# Reading a nanobody interface with a Bacillus DUF1292 protein

The starting design is a nanobody (VHH) that rests all three of its binding loops, the CDRs, against its target, a DUF1292 domain-containing protein from Bacillus. Every structure and binding effect here is computed, not measured.

Target sequence: MKFYEVNEPYYALIKAKNDENAMTIYTDVVADDDGGLSEEITEVTEAYATIIYSRVNGEDNNVIPVKEVLEHLTNEEEMVLVIDGSLL

Starting nanobody: EVQLVESGGGVVQPGGSLRLSCAASGFTIRNAFMSWVRQAPGKGPEWVSSILPFRDTALYADSVKGRFTISRDNSKNTLYLQMNSLRPEDTALYYCARDKAAKPSSLEGYSSQGTLVTVSS

This is the structural model for those sequences.
């Protein structure tokens, strides 16, 4: 399982099997592809994704519990880990 | 083929409760940004609530906060809206949608039929 980051137009951090799947997840969940998604999507390391995801705050200004972060990072599900906060 | 089927609407007195269901097929609801939207007679669509994929983080319109609860059952691929303390102004056709975080306020392309909720004494 690999990790992908998109910075523009809206930030997302995505866990996916490959870059094609990551782009599909972005367009299904975050935003339409405006023509630049394939150039904006960048593979990142698991360590990078772990640090970023561990810093995400929930609705009550509490970070996601460590066990939940680890479960999401290590399971075999493709998923969006972080969505641009301006969209929430 | 993506399909969404709403149920659970009906006629209820003010102060009452209803639970709406939205059965999804053609995609995995756990992986989707899901929303409830309502349309009252003679009005445009109004966003009610959304639930984020994977984490059970929920967002609510101010008009329903504290009274409505969005949830999902991933084993049944079904989205729910628990509506408590219902008021006449909650009367509307309710429908669920697969949404995106960065979607315009437009609700074009939703395939659901909706379920009617009538709150009257």
């Amino acid at each position: 399982m690999k990790f992908y980051e998109v910075n523009e137009p809206y930030y997302a951090l995505i866990k996916a099997k490959n870059d094609e799947n990551a782009m599909t997840i972005y367009t299904d969940v975050v935003a339409d592809d405006d023509g630049g998604l394939s150039e904006e999507i960048t593979e990142v390391t698991e360590a990078y994704a772990t640090i970023i995801y561990s810093r995400v705050n929930g609705e009550d200004n509490n970070v996601i519990p460590v066990k939940e972060v680890l479960e999401h990072l290590t399971n075999e599900e493709e998923m969006v880990l972080v969505i641009d906060g301006s969209l929430l | 083929e993506v399909q969404l089927v709403e149920s659970g609407g009906g006629v209820v007195q003010p102060g009452g409760s209803l639970r709406l269901s939205c059965a999804a097929s053609g995609f995995t609801i756990r992986n989707a940004f899901m929303s409830w939207v309502r349309q009252a007679p003679g009005k445009g669509p109004e966003w009610v609530s959304s639930i984020l994929p994977f984490r059970d983080t929920a967002l609510y319109a101010d008009s329903v906060k504290g009274r409505f609860t969005i949830s999902r059952d991933n084993s049944k691929n079904t989205l729910y809206l628990q509506m408590n303390s219902l008021r006449p102004e909650d009367t509307a056709l309710y429908y669920c949608a697969r949404d995106k975080a960065a979607k315009p306020s437009s609700l074009e392309g939703y395939s659901s039929q909706g379920t009617l909720v009538t709150v009257s004494s």

Numbering is sequential along each chain, with no antibody scheme. In CDR1, Arg30 forms a salt bridge with target Glu77. In CDR2, Leu52, Pro53 and Arg55 lie against target Leu88, Val29 and Ile64, respectively. Binder Phe54 covers target Glu77 and Met79, while binder Thr57 and Ala58 meet target Glu59. In CDR3, Lys100, Ala101 and Ala102 follow the end of a target helix into a loop, from Thr27 to Asp32.

Each variant is built on and compared with the baseline, the best design so far.

## CDR1 and CDR3 at the target's acidic residues

What does R30K do in CDR1?

Prediction: It scores about level with the baseline, which stays in place. Lysine keeps arginine's salt bridge to target Glu77, so either positive side chain seems to serve. A hydrogen bond from the binder's Ala58 backbone to target Glu59 disappears at no evident cost.

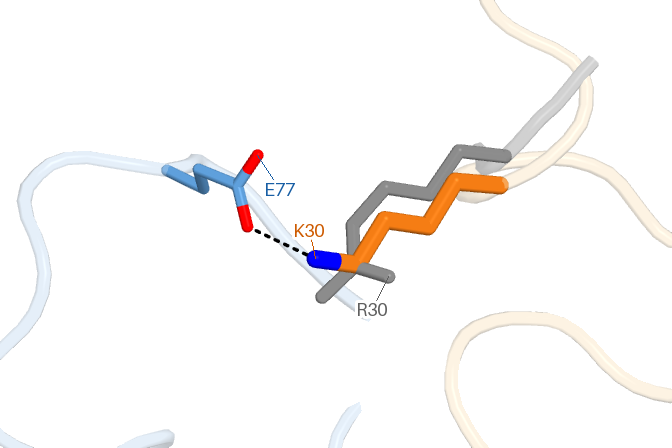
R30K beside target Glu77, with the old side chain gray, the new one orange and the target blue. The close-ups each come from a single predicted structure, whose polar contacts are dashed; the text follows the consensus of the predictions, so the two can differ.

How does the reverse exchange, K100R, fare in CDR3?

Prediction: The modelled interaction is essentially unchanged, and Lys100 stays. Both side chains form a salt bridge with target Asp32 and a hydrogen bond to the backbone of target Thr27. Packing shifts from target Val29 and Ala31 to Asp28 and Val29, apparently an even trade.

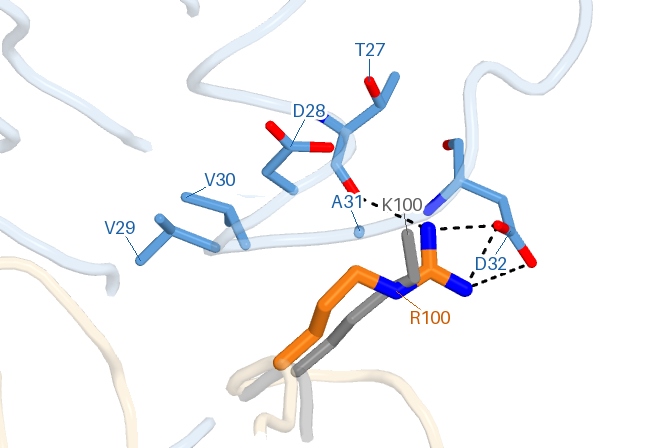
K100R among target residues Thr27 to Asp32.

## CDR2 in combination with the other loops

What follows from R55E with A58S, both in CDR2?

Prediction: The pair is disfavored by the calculation and dropped. In the baseline, Arg55 leans on target Ile64 and the Ala58 backbone bonds to target Glu59. The variant has no reliable placement, so repulsion between the new glutamate and this acidic target is only a possible explanation.

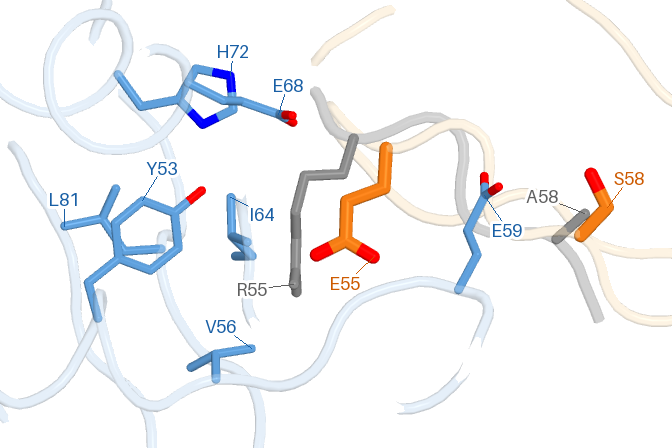
R55E and A58S near target Glu59, Ile64 and Glu68.

What if R30S in CDR1 accompanies A58T?

Prediction: This is a poorer predicted binder, and the baseline stands. Serine is short and neutral and cannot replace the salt bridge to target Glu77, while threonine adds a branch near target Glu59. With the binding geometry uncertain, either change could be responsible.

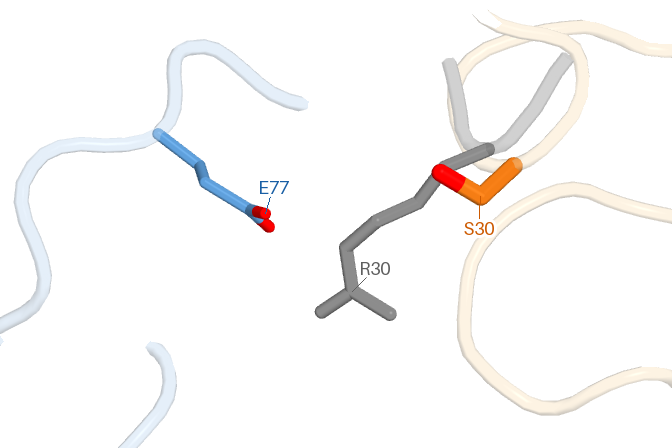
R30S opposite target Glu77.

How does A58E combine with K100W?

Prediction: The variant scores far below the baseline and is set aside. Its position on the target is unresolved. Tryptophan lacks the charge that pairs binder Lys100 with target Asp32, and the new glutamate could repel target Glu59, so both changes are plausible liabilities.

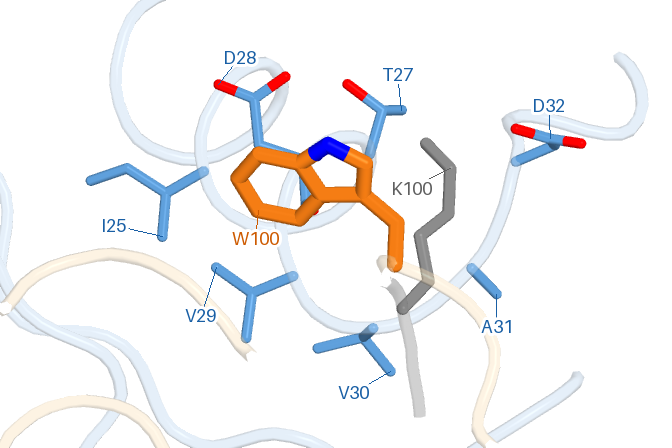
K100W laid onto the baseline pose, near target Thr27 and Asp32.

What happens with L52M in CDR2 and A102G in CDR3?

Prediction: Together they are predicted to weaken binding, and neither is kept. Binder Leu52 normally touches target Leu88, while Ala102 nestles against target Tyr10, Ala31 and Leu87 and pairs its backbone with target Val30. No dependable structure emerges, but glycine removes a packing methyl group, and both replacements add flexibility that may loosen the fit.

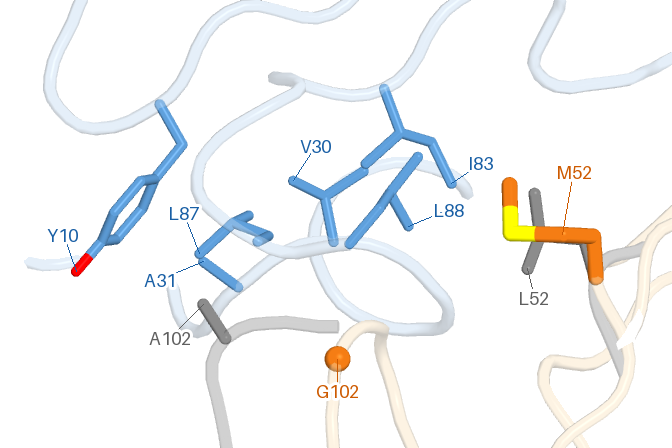
A102G and L52M overlaid on the baseline pose, with target Tyr10, Leu87 and Leu88.

What do two valines, L59V and K100V, bring?

Prediction: The modelled interaction gets much weaker, so the starting design remains the baseline. Binder Leu59, just past CDR2, only grazes target Glu59, whereas Lys100 makes polar contacts with target Thr27 and Asp32 that valine's side chain cannot. That points toward position 100, although the variant cannot be placed reliably and the changes are not separated.

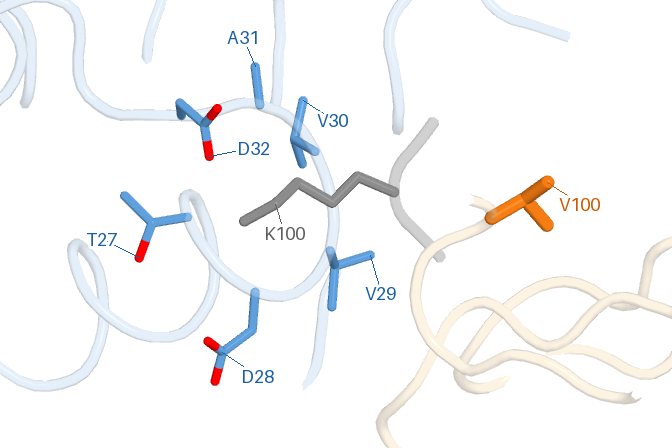
K100V superimposed on the baseline pose, facing target Thr27 to Asp32.

## Around target Met79, Leu87 and Val29

How do F54V in CDR2 and P104R in CDR3 compare with the baseline?

Prediction: The pair is favored by the calculation and becomes the new baseline. The smaller Val54 keeps phenylalanine's contact with target Met79 and exchanges target Glu77 for His72. Arg104 donates a hydrogen bond to the backbone of target Leu87, where proline had no lasting contact. Binder Arg30 also gains a salt bridge to target Glu71 and a hydrogen bond to His72, while binder Ala58 loses its bond to target Glu59. A better hydrophobic fit, the new polar contacts, or both could account for the gain.

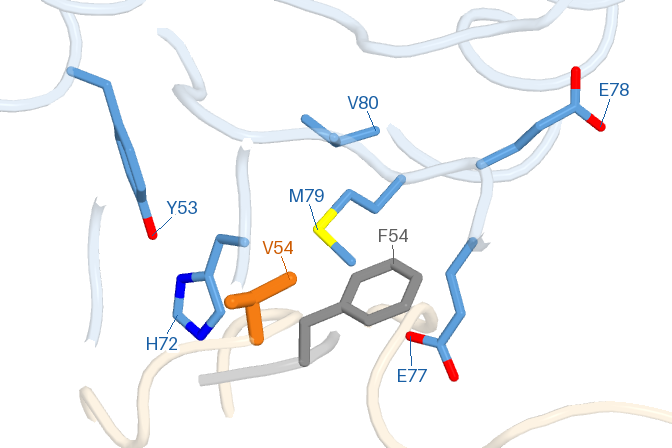
F54V among target His72, Glu77 and Met79.

What comes of two isoleucines, F33I in CDR1 and L59I?

Prediction: The result is a far poorer predicted binder and is not kept. Ile33 rests on target Val29, which phenylalanine only brushed, and binder Ala101 gains packing with target Val30. However, Ile59 loses the contact that leucine now makes with target Leu88. Binder Arg30 lets go of target Glu71 and His72, and binder Pro53 leaves target Ile83. Both changes preserve hydrophobicity, which suggests that shape matters too.

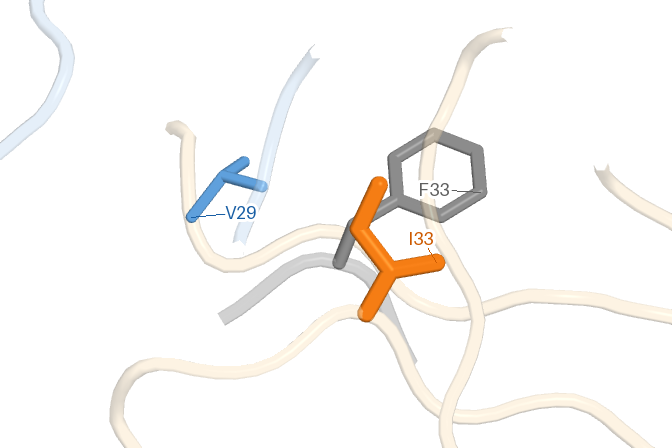
F33I next to target Val29.

What about N31D with F33L, both in CDR1?

Prediction: The calculation strongly disfavors them, leaving the baseline as it is. Binder Asn31 hydrogen-bonds to the backbone of target Glu78, and Phe33 skims target Val29. The variant's contacts are uncertain, but aspartate loses the amide donor and brings negative charge toward target Glu77 and Glu78. The smaller Leu33 might also support the loop less well.

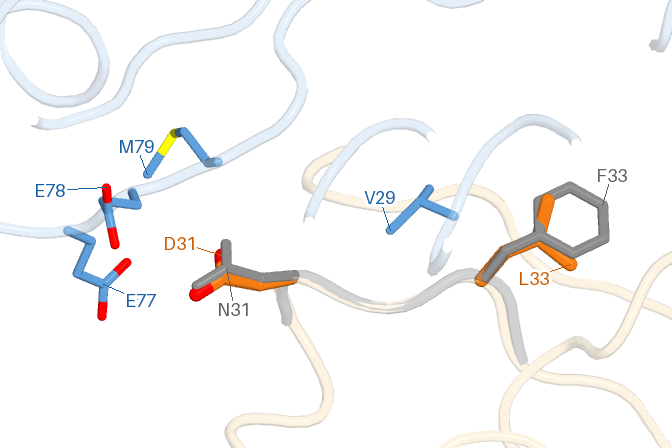
N31D and F33L laid onto the baseline pose, with target Val29 and Glu77 to Met79.

How does N31L fare on its own?

Prediction: It is predicted to strengthen binding and joins the baseline. Leucine gives up the hydrogen bond to target Glu78 and instead packs against target Ile25 and Glu78. Binder Arg30 trades target Glu71 and His72 for packing on Glu77 and a bond to the Glu78 backbone. Binder Val54 gains target Val80, while binder Leu52 loses target Leu88. Nonpolar packing, with these adjustments, seems worth more here than asparagine's hydrogen bond.

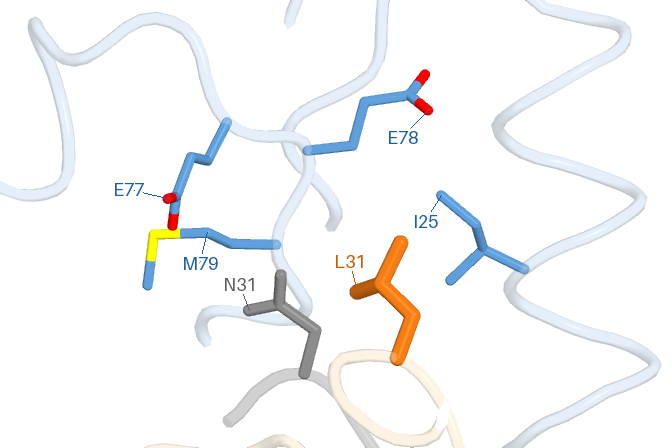
N31L with target Ile25, Glu77, Glu78 and Met79.

## CDR3 and CDR2 along the target helix

What does leucine do in CDR3, as K100L?

Prediction: This variant scores far below the baseline and is discarded. It finds no convincing placement. Leucine offers hydrocarbon for packing, as Lys100 does against target Ala31 and Asp32, but has no charged tip to bond with target Asp32 or the Thr27 backbone. Because the change comes alone, it suggests that the tip is important.

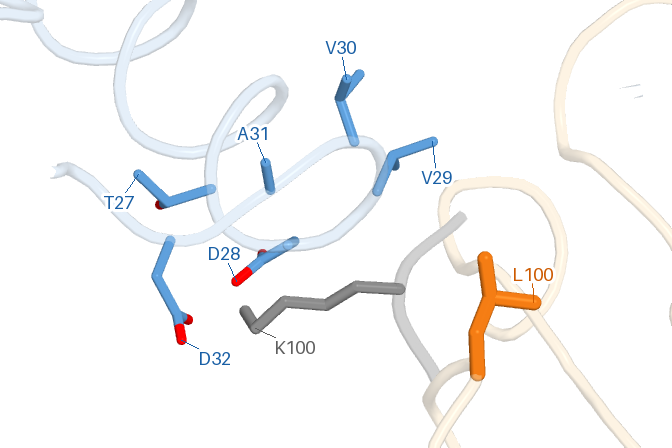
K100L overlaid on the baseline pose, beside target Thr27, Ala31 and Asp32.

What results from K100V together with R104Y?

Prediction: Binding is predicted to weaken greatly, and both changes are dropped. Valine cannot supply lysine's bonds to target Thr27 and Asp32, and tyrosine may not reproduce arginine's bond to the target Leu87 backbone. Losing the lysine could be explanation enough, and without a trustworthy structure little can be said about Tyr104.

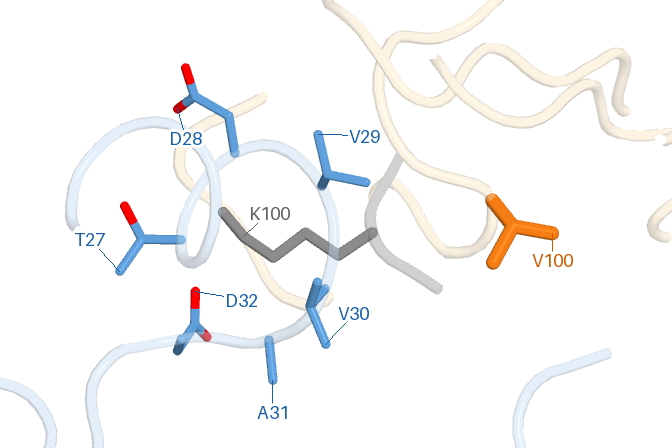
K100V set onto the baseline pose, near target Thr27, Ala31 and Asp32.

How does CDR2 respond to P53W and T57H?

Prediction: The modelled interaction becomes far weaker, and the baseline holds. Binder Pro53 sits against target Val29, while Thr57 makes only glancing contact with target Glu59. The new arrangement is unresolved. Larger rings may crowd the interface, and removing proline may relax a useful loop shape.

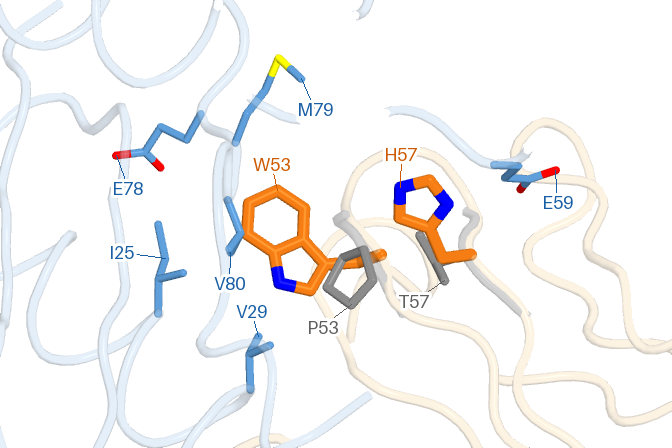
P53W and T57H superimposed on the baseline pose, with target Val29, Glu59 and Met79.

## The rim of the interface

What do two glycines, D56G in CDR2 and S105G in CDR3, do?

Prediction: The variant is a better predicted binder and takes over as the baseline. Asp56 scarcely reached target Glu59, Ser105 had no persistent partner, and neither glycine has one, so direct contacts do not explain the result. Elsewhere, binder Leu52, Pro53 and Val54 gain packing on target Leu88, Ile83 and His72, respectively. Binder Arg30 and Leu31 lose their contacts with target Glu78, and Arg30 its packing on target Glu77. Glycine may let the loops settle differently, and removing an acid may ease repulsion.

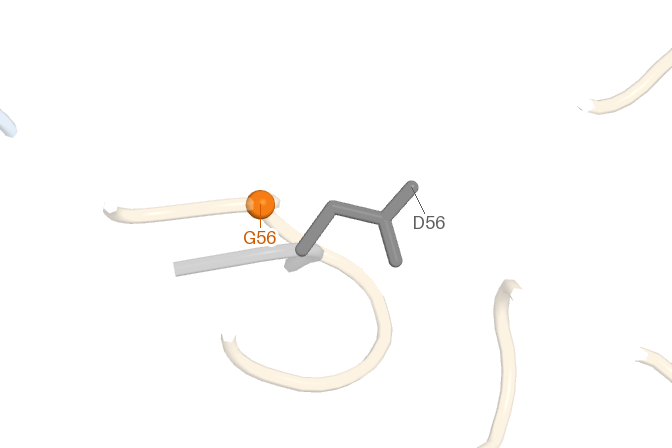
D56G, with no target residue close enough to be drawn.

How does R30K behave in this setting?

Prediction: The calculation has no real preference, so Arg30 stays. Either residue forms the salt bridge to target Glu77, again suggesting that charge counts for more here than the shape of the group carrying it.

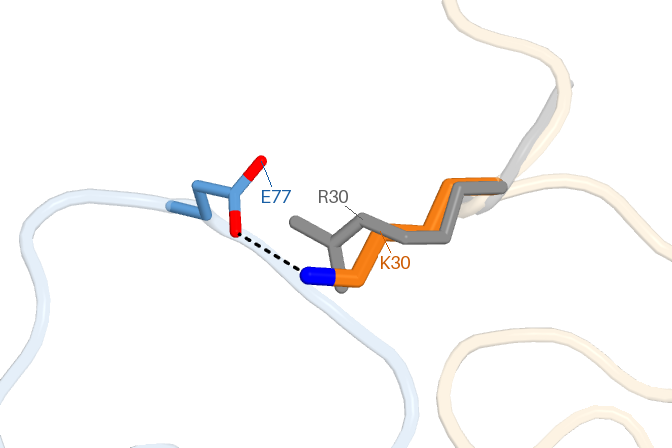
R30K facing target Glu77.

## The CDR3 backbone pairing and the CDR2 packing surface

What is the effect of K100T?

Prediction: It is strongly disfavored by the calculation and left out. No secure binding geometry is found. Threonine can hydrogen-bond, but it is neutral and probably too short to reach target Thr27 and Asp32 as lysine does. Polarity alone appears insufficient.

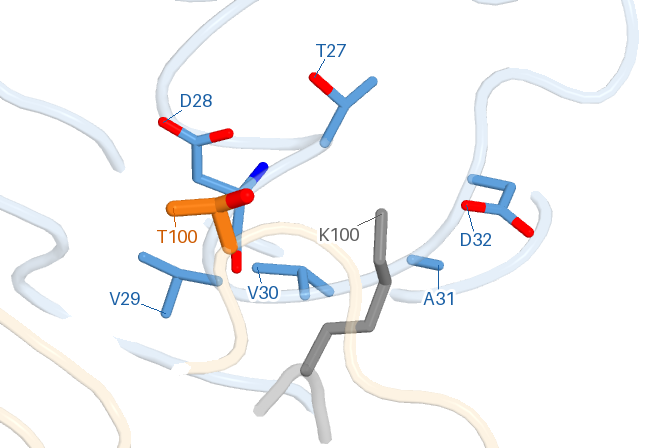
K100T laid onto the baseline pose, along target Thr27 to Asp32.

What happens when P53Y accompanies A102M?

Prediction: The pair scores far below the baseline and is not adopted. Tyr53 replaces proline's contact with target Ile83 by packing on Val29, Met79 and Val80 and bonding to the Val80 backbone. Met102 retains alanine's contacts with target Tyr10, Val30, Ala31 and Leu87. Binder Leu31 loses target Met79, and binder Val54 loses target His72. These contacts do not readily explain so large a drop, though strain from the added bulk might.

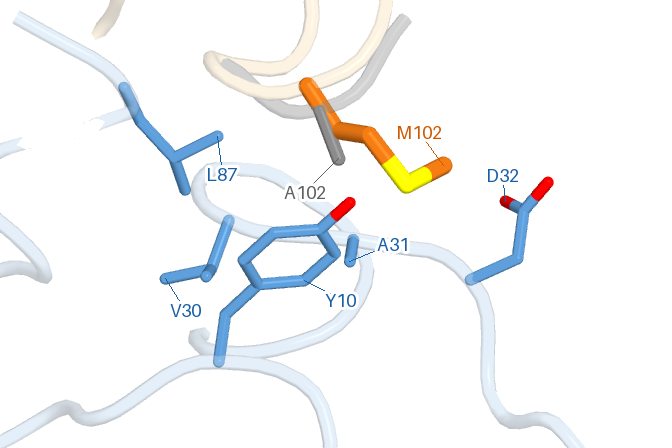
A102M among target Tyr10, Val30, Ala31 and Leu87.

How do L59Y and A101R fare together?

Prediction: They make a much poorer predicted binder, and neither is carried forward. In the baseline, Leu59 touches target Leu88, while Ala101 lies against target Leu87 and pairs its backbone with target Val29 and Val30. The variant has no well-defined placement. Arginine may be too large for such a close approach, and tyrosine may fit poorly in leucine's place.

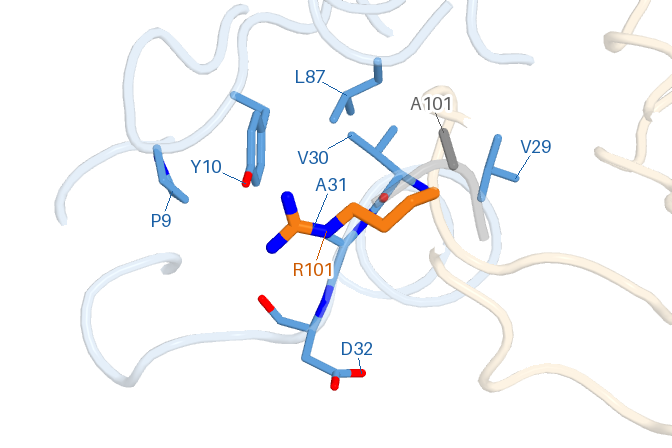
A101R overlaid on the baseline pose, near target Val29, Val30 and Leu87.

## The whole interface

The best design of the series carries N31L, F54V, D56G, P104R and S105G. It scores far above the starting design, and its interface is predicted with confidence.

Final nanobody: EVQLVESGGGVVQPGGSLRLSCAASGFTIRLAFMSWVRQAPGKGPEWVSSILPVRGTALYADSVKGRFTISRDNSKNTLYLQMNSLRPEDTALYYCARDKAAKRGSLEGYSSQGTLVTVSS

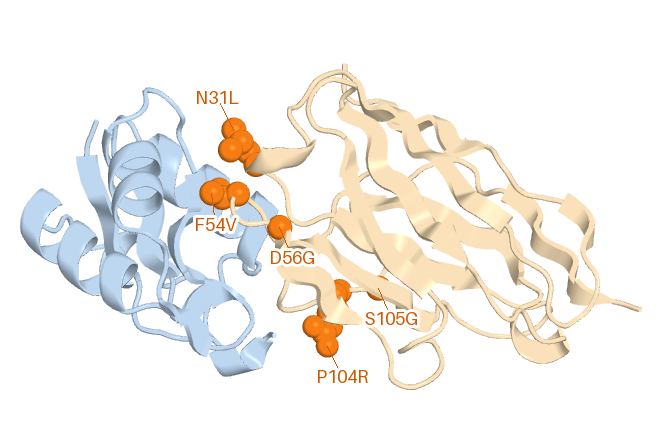
The final complex, with the target pale blue, the binder pale orange and the side chains that differ from the start as orange spheres.

Against this target, the predictions most clearly favor a long, positive side chain at binder position 100, reaching target Asp32 and the Thr27 backbone. Lysine and arginine both serve, whereas leucine or threonine alone is heavily penalized. Next to it, Ala101 and Ala102 pair their backbones with the end of the target helix and pack against target Leu87. Alanine is the supported choice at both, although alternatives appear only alongside other changes.

The predictions also favor moderately sized nonpolar residues: binder Leu31 and Val54 around target Met79, Pro53 on target Ile83, and Leu52 and Leu59 on target Leu88. Positive residues complement them, with arginine or lysine at binder position 30 for target Glu77, Lys103 for target Asp32, and Arg104 for the target Leu87 backbone. Binder Val54 and Arg104 are supported as a pair, as are Gly56 and Gly105.

The calculations argue against removing the charge at binder position 100. Less directly, from paired changes, they argue against acids at binder positions 31, 55 and 58, and against bulky side chains at 53, 101 and 102.